Side-chain changes in a minibinder for the thioredoxin domain of TDX

The starting design is an 80-residue minibinder that lays its fifth strand along a loop of its target, the thioredoxin domain of the TPR repeat-containing thioredoxin TDX from Arabidopsis thaliana. All structures here are computed models, and all binding outcomes are predictions rather than measurements.

Starting design: LILEYEEKGFKIKYENDGDYGKFVVKKGDKKPYTLPSAYRNGKVIVAMPNDYEEWDKEEVKEFLKILKKVVKKVEKKLNQ

Target: RRKQQEAQEREAQAALNDGEVISIHSTSELEAKTKAAKKASRLLILYFTATWCGPCRYMSPLYSNLATQHSRVVFLKVDIDKANDVAASWNISSVPTFCFIRDGKEVDKVVGADKGSLEQKIAQHSS

This is the structural model for those sequences.
Amino acid sequence: RRKQQEAQEREAQAALNDGEVISIHSTSELEAKTKAAKKASRLLILYFTATWCGPCRYMSPLYSNLATQHSRVVFLKVDIDKANDVAASWNISSVPTFCFIRDGKEVDKVVGADKGSLEQKIAQHSS
Amino acid sequence: LILEYEEKGFKIKYENDGDYGKFVVKKGDKKPYTLPSAYRNGKVIVAMPNDYEEWDKEEVKEFLKILKKVVKKVEKKLNQ
């Protein structure tokens, strides 16, 4: 039972990069995902959004589709109203904002509902 | 809070009701944009529009610089 549960947890942790958007609710969760992506040498994207953000309604389905297309990239989502500490620690001033992270460091950013830039920078940083 | 700011032909007015607010932005006689916002943990976070169809690229670039200044002014006032 314990071995079965540990295997399932490792499989779920490995599968976190298999085409799904992962909601982040705290700085502790973000740090855990950032460390995992760094160990696996994977690009990680952090998407800041809010329910009152009209343009985010346009970008959120695109972000999910990109996750299915780029299964080796880690796609995270932060609702600024639900994960207050994450938005504050990242000094976010607008939504939507997409931060690109490699080796635990921000390497690029897309500010605003810019589909073209988002797609271009994912291709750039995942090659 | 009510804050008005004008620079380079852009007029920006901020108003809030509790933790939620809006920036109404106007350039000359062009149709204004309304940008919703929230005040969270000492920060003002703005929902940016999909496009700026009535403004050219240089106007958008200048607006973004000015908006950044205005957001900081609003944060300073709200944090007092």

Binder Val46 and Met48 form backbone hydrogen bonds with the target loop spanning Ser93 to Val95, while binder Ile45 rests against that loop and target Ile80 and Ile92. Binder Tyr20, Pro36, Ala38 and Ala47 gather around target Trp52. Binder Arg40, Asn41 and Lys43 make polar links to target Asp81, Asn84 and Asn91, respectively.

Each variant is made from the baseline, the best design so far. Residues belong to the binder unless identified as the target's.

1. Q: What does Val46→Met + Met48→Val do? A: The pair is predicted to be neutral, so the starting design remains the baseline. Both positions keep their backbone hydrogen bonds, which need no particular side chain and may explain the tolerance. Position 48 loses its contact with target Ser94 and several other contacts lapse, while Tyr20 gains a hydrogen bond to target Asp81.

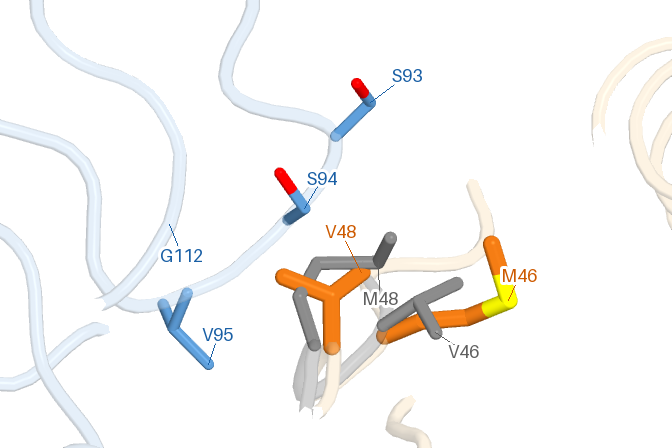
Val46→Met + Met48→Val beside target Ser93, Ser94, Val95 and Gly112, with old side chains gray, new ones orange and target residues blue. In every panel, a dashed line is a polar contact in that particular model; the description keeps to bonds found in a majority of the models.

2. Q: How does Asn50→Asp fare? A: The modelled interaction is about as strong as before, and the change is not kept. This loop residue lies against target Pro55 as either an amide or an acid. The two are similar in shape, and the added charge appears to matter little.

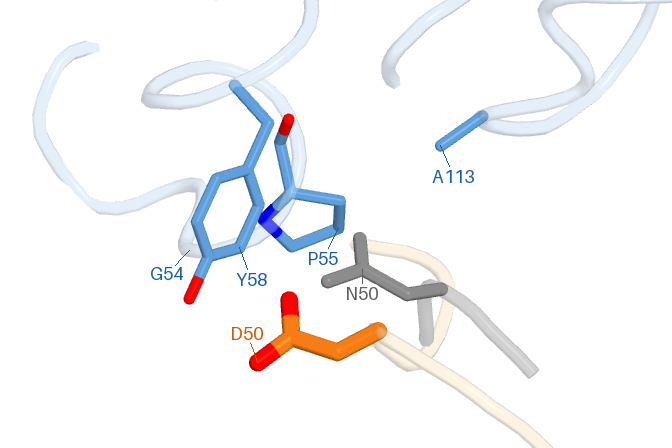
Asn50→Asp near target Gly54, Pro55, Tyr58 and Ala113.

3. Q: What about Asn50→Tyr? A: It is also predicted to be neutral, and the baseline stands. Where asparagine touched only target Pro55, tyrosine reaches target Gly54 and Tyr58 as well and hydrogen-bonds to that glycine's backbone. Covering more of this target helix brings no evident advantage.

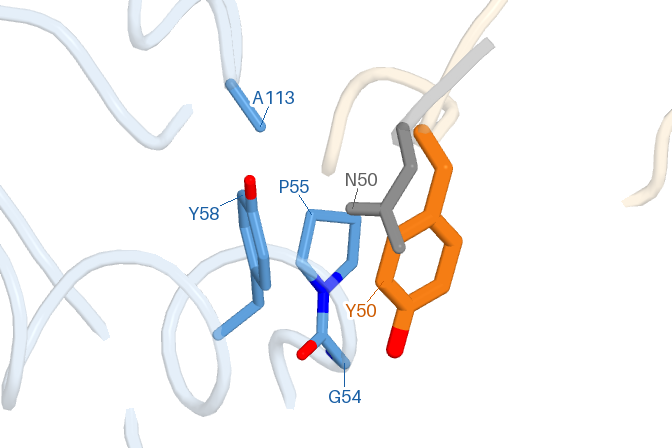
Asn50→Tyr near target Gly54, Pro55, Tyr58 and Ala113.

4. Q: What follows from Met48→Asp? A: Predicted binding is essentially unchanged, and methionine stays. The shorter, charged side chain gives up contact with target Ser94, but the backbone hydrogen bond to target Val95 survives. As with valine, the main chain seems to do the important work at this loop position.

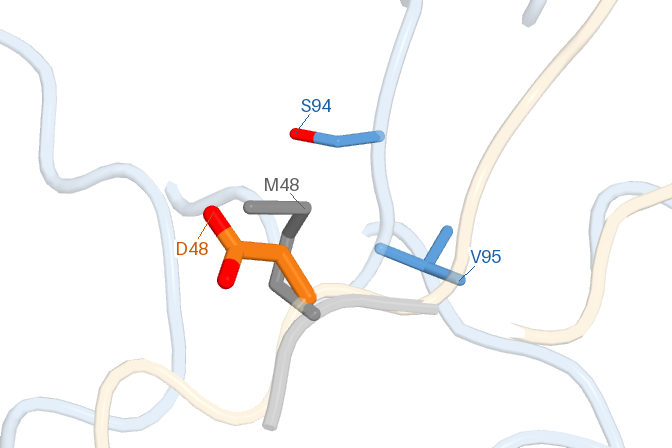
Met48→Asp beside target Ser94 and Val95.

5. Q: What does Asn50→Asp + Glu54→Asn do? A: The modelled interaction gets stronger, and this variant becomes the baseline. Position 50 still meets target Pro55, while loop position 54 has no lasting target contact in either form. Val46 now touches target Ser94 and Met48 reaches target Gly112, though Tyr20 leaves target Trp52. Since Asn50→Asp alone is neutral, the gain probably comes from Glu54→Asn or from the combination.

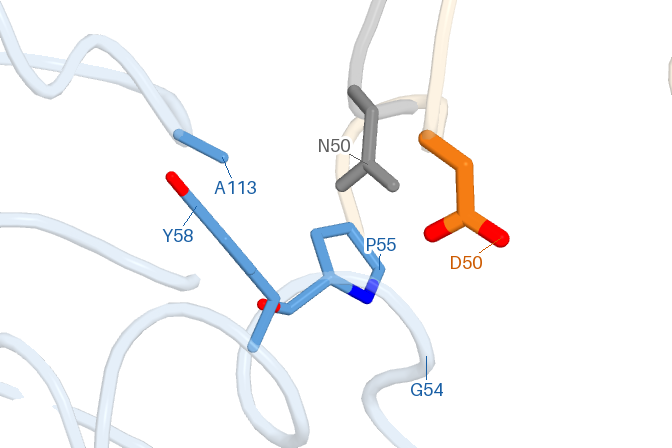
The Asn50→Asp part of the pair, with target Gly54, Pro55, Tyr58 and Ala113.

6. Q: How does Asp51→Lys fare? A: It is predicted to be strongly deleterious and is dropped. Neither side chain makes a persistent target contact from this loop. The newly gained contacts of Val46 and Met48 disappear, while Asp50 picks up target Tyr58. Reversing the charge might disturb the loop, but the contacts alone do not explain so large a loss.

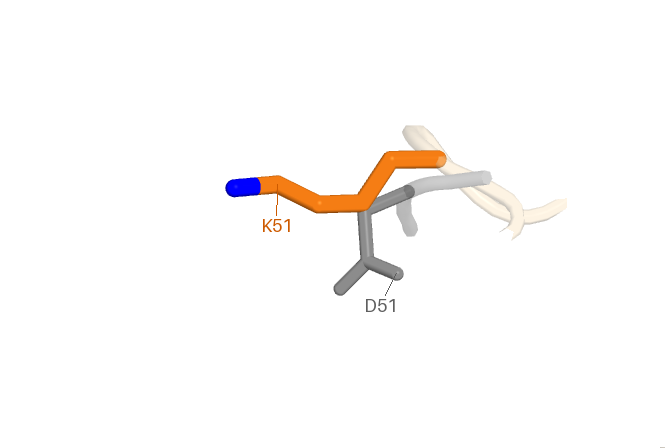
Asp51→Lys, with no target residue close enough to draw.

7. Q: What is the effect of Tyr14→Phe? A: The prediction is neutral, and tyrosine is retained. This position on the second strand has no regular contact with the target before or after, so removing its hydroxyl apparently costs the interface nothing.

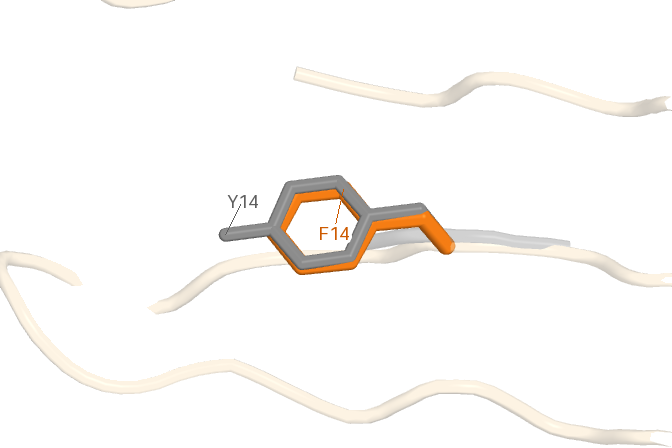
Tyr14→Phe, with no target residue in drawing range.

8. Q: What happens with Val46→Arg + Asp50→Trp? A: The modelled interaction gets weaker, and neither change is kept. Arg46 preserves the backbone pairing but shifts its packing from target Ser94 to target Ser93, where it adds a hydrogen bond. Trp50 trades target Pro55 for target Tyr58 and Ala113. Despite some gains elsewhere, Ile45 loses target Val95 and Met48 loses target Gly112. Added bulk may unsettle the strand, although neither change can be blamed separately.

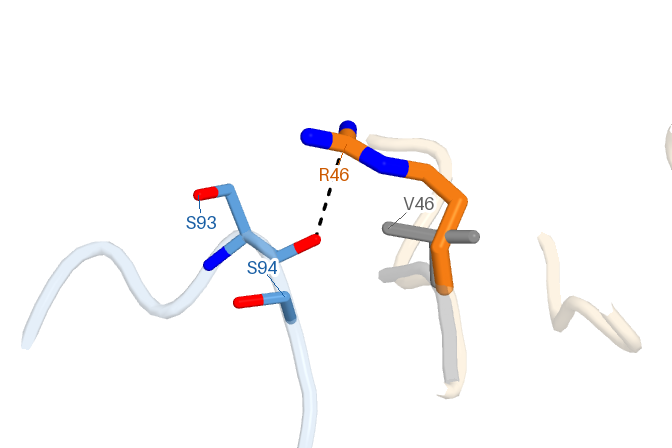
The Val46→Arg part of the pair, beside target Ser93 and Ser94.

9. Q: And Val46→Ile? A: This is predicted to be deleterious, so valine stays. The backbone hydrogen bonds to target Ser93 and Val95 persist, but position 46 no longer touches target Ser94. Met48 also loses target Gly112, while Tyr20 regains target Trp52. Isoleucine is only one carbon larger, which suggests that the fit against this loop is sensitive to shape in the present baseline.

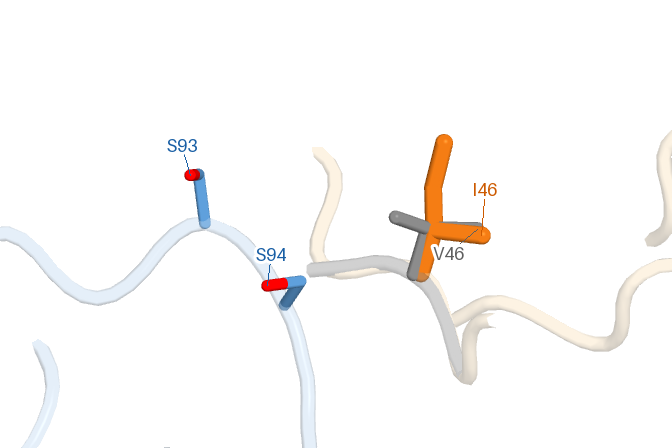
Val46→Ile beside target Ser93 and Ser94.

10. Q: What comes of Pro36→Ala + Ile45→Leu? A: The pair is predicted to be severely deleterious and is discarded. In the baseline, Pro36 on the fourth strand rests on target Trp52, and Ile45 spans target Ile80 and Ile92 through Val95. The variant cannot be placed reliably on the target, so its contacts are unknown. Both hydrophobic patches are altered at once, and either could be responsible.

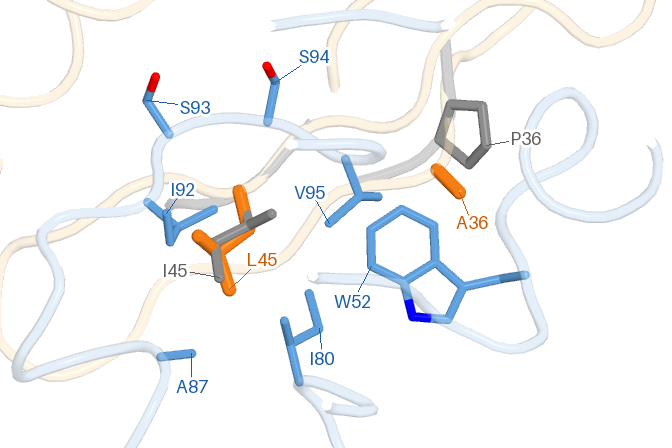
Pro36→Ala + Ile45→Leu with target residues including Trp52, Ile80, Ile92 and Val95.

11. Q: What is the effect of Val70→Ala? A: It is predicted to be beneficial and joins the baseline. Position 70, in the binder's helix, has no sustained target contact with either side chain. Elsewhere, Tyr20 returns to target Trp52, Asn41 settles against target Asn84, and Lys72 hydrogen-bonds to target Asn91. A smaller side chain may let the helix sit differently and so help indirectly.

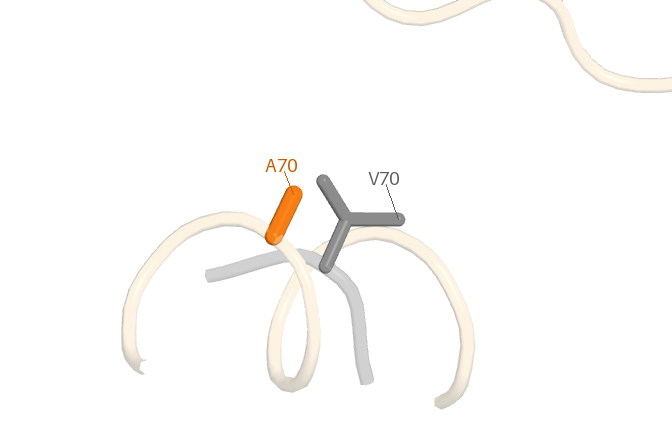
Val70→Ala, with no target residue near enough to show.

12. Q: How does Pro36→Ile fare? A: The modelled interaction gets much weaker, and proline stays. Proline lies against target Trp52, whereas the isoleucine variant has no dependable placement from which to read contacts. Proline rings stack well on aromatic faces and also restrain the backbone. Losing either property could explain why both variants that replace Pro36 do so poorly.

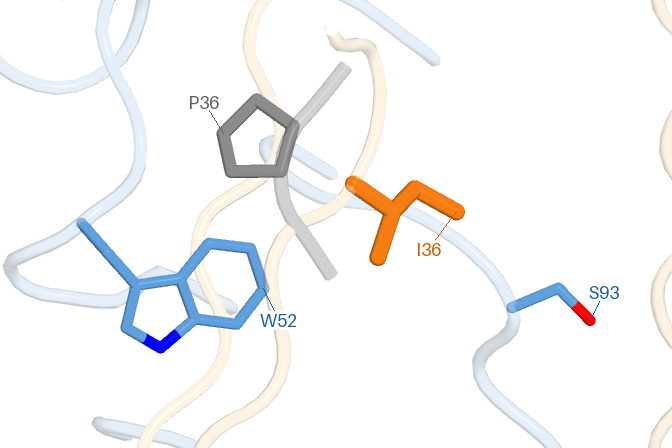
Pro36→Ile near target Trp52 and Ser93, with the variant laid onto the earlier design's pose.

13. Q: What does Glu53→Asp do? A: The change is predicted to be neutral and is not adopted. From its loop, glutamate touches target Asp114 and Lys115 and hydrogen-bonds to the backbone of target Gly116. The shorter aspartate maintains none of this, and Tyr52 loses target Gly112. Relief of the repulsion from target Asp114 may offset those losses.

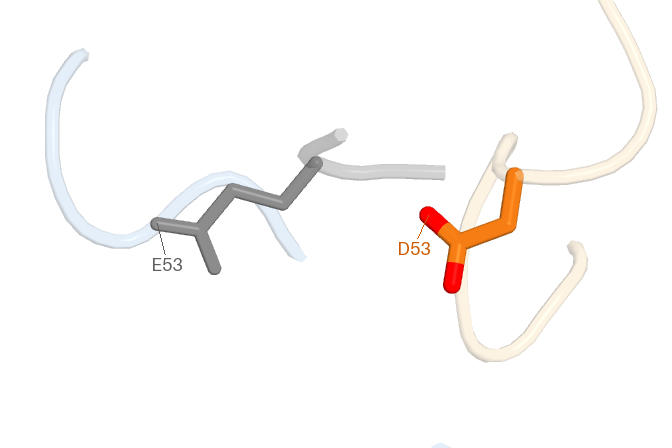
Glu53→Asp, with the old binder laid onto the new pose and no target residue close enough to draw.

14. Q: What about Asp50→Leu? A: The modelled interaction weakens, leaving the baseline as it is. Aspartate now only grazes target Gly54 and Pro55, while leucine sits against target Pro55 and Tyr58. However, Tyr52 loses target Gly112, and Lys72 loses its hydrogen bond to target Asn91. As with tyrosine earlier, more contact here brings no benefit, and in this case it may come at the expense of other sites.

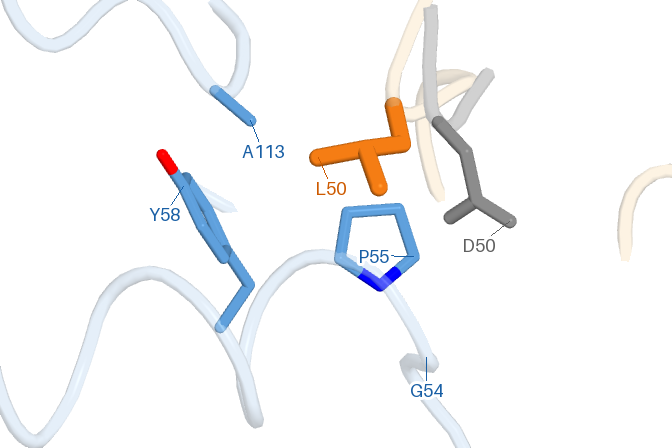
Asp50→Leu near target Gly54, Pro55, Tyr58 and Ala113.

15. Q: What happens with Ile45→Leu + Met48→Trp? A: Together they are predicted to be highly deleterious, and both are dropped. Leu45 keeps target Ile80 and Ile92 but loses target Ser93, Ser94 and Val95. Trp48 retains its backbone hydrogen bond and its contact with target Gly112, yet also leaves target Ser94. Isoleucine's branching close to the backbone may suit this strand and the facing loop better, but Ile45→Leu has not been tried alone.

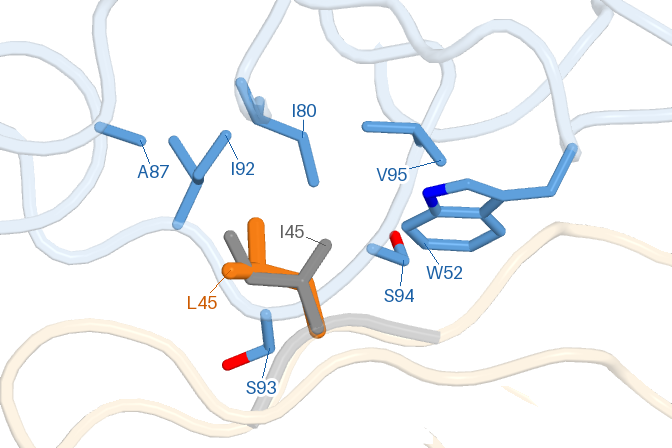
The Ile45→Leu part of the pair, with target residues including Ile80 and Ile92 through Val95.

16. Q: What comes of Ala38→Lys + Val71→Ala? A: The modelled interaction gets weaker, so the baseline holds. On the fourth strand, Lys38 keeps the contact with target Trp52 and forms a salt bridge to target Asp81, while Arg40 exchanges its own bridge for a hydrogen bond to that residue's backbone. In the helix, Ala71 lacks valine's faint contact with target Ser93. The two positive side chains may compete for one acid, though the effects of the two changes cannot be separated.

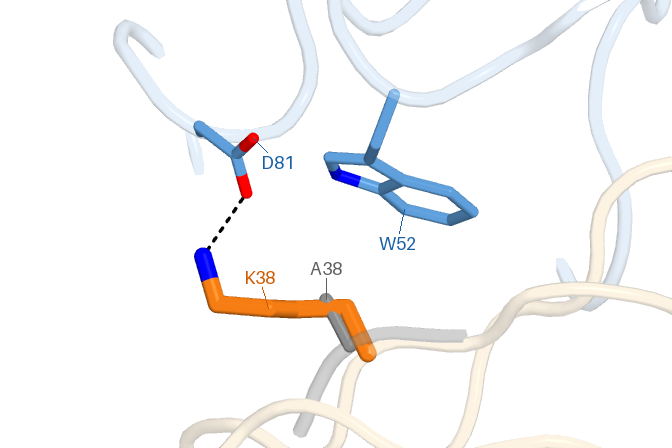
The Ala38→Lys part of the pair, beside target Trp52 and Asp81.

17. Q: How does Lys72→Arg fare? A: It comes out neutral in the prediction, and lysine remains. Lysine hydrogen-bonds from the helix to target Asn91, whereas arginine merely brushes target Asn91 and Ser93. With the positive charge preserved, that particular bond appears dispensable.

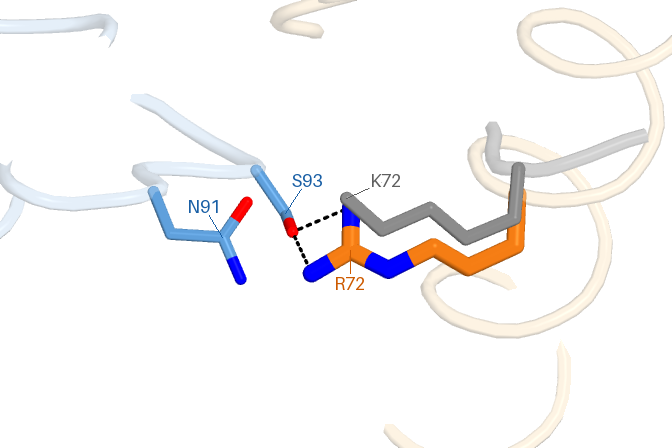
Lys72→Arg near target Asn91 and Ser93.

18. Q: What follows from Trp55→Phe? A: The modelled interaction gets stronger, and the change is carried forward. Neither aromatic side chain makes lasting contact with the target from this loop. Asn41 replaces its packing against target Asn84 with an additional hydrogen bond, and Tyr52 loses target Gly112. These small shifts do not clearly explain the gain.

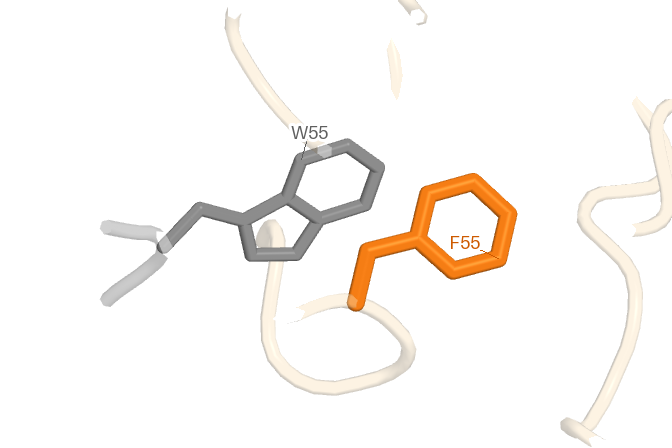
Trp55→Phe, with the old binder laid onto the new pose and no target residue in drawing range.

The best design overall carries Asn50→Asp + Glu54→Asn + Trp55→Phe + Val70→Ala. Its predicted interaction is much stronger than that of the starting design, and its interface is modelled with confidence.

Final design: LILEYEEKGFKIKYENDGDYGKFVVKKGDKKPYTLPSAYRNGKVIVAMPDDYENFDKEEVKEFLKILKKAVKKVEKKLNQ

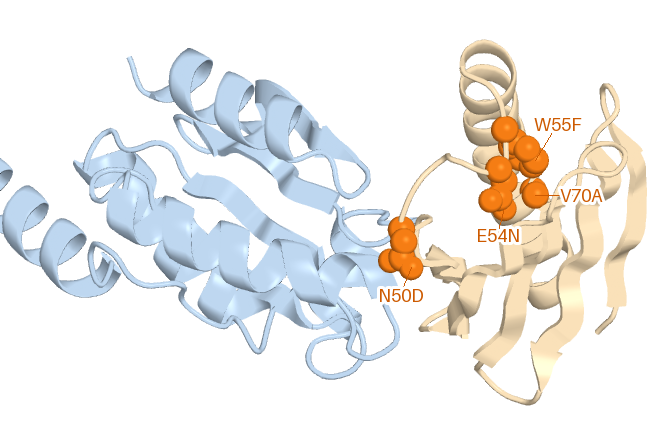
The whole final complex, with the target pale blue, the binder pale orange and the side chains that differ from the start as orange spheres.

For this target, the predictions favor a binder whose backbone at positions 46 and 48 pairs with target Ser93 and Val95, flanked by closely fitting hydrophobic groups. They favor isoleucine at position 45, reaching both target Ile80 and the loop, and proline at position 36 against target Trp52, with Tyr20 and the small Ala38 and Ala47 alongside. Valine suits position 46: methionine is tolerated in one early pair, but the variants with isoleucine or arginine do worse. Position 48 accepts methionine, valine or aspartate in the starting design.

Around that core, the favored design keeps Arg40 as the salt-bridge partner of target Asp81, with polar Asn41 and Lys43 hydrogen-bonding to target Asn84 and Asn91. A small polar residue suffices at position 50, whose backbone finally hydrogen-bonds to target Tyr58. Each predicted improvement includes a smaller side chain at a position without lasting target contact, namely 54, 55 or 70. The predictions argue against replacing Pro36, reversing the charge of Asp51 or enlarging position 50 just to add contact. Less certainly, because the evidence comes from paired changes, they also disfavor leucine at position 45 and a second positive charge beside target Asp81.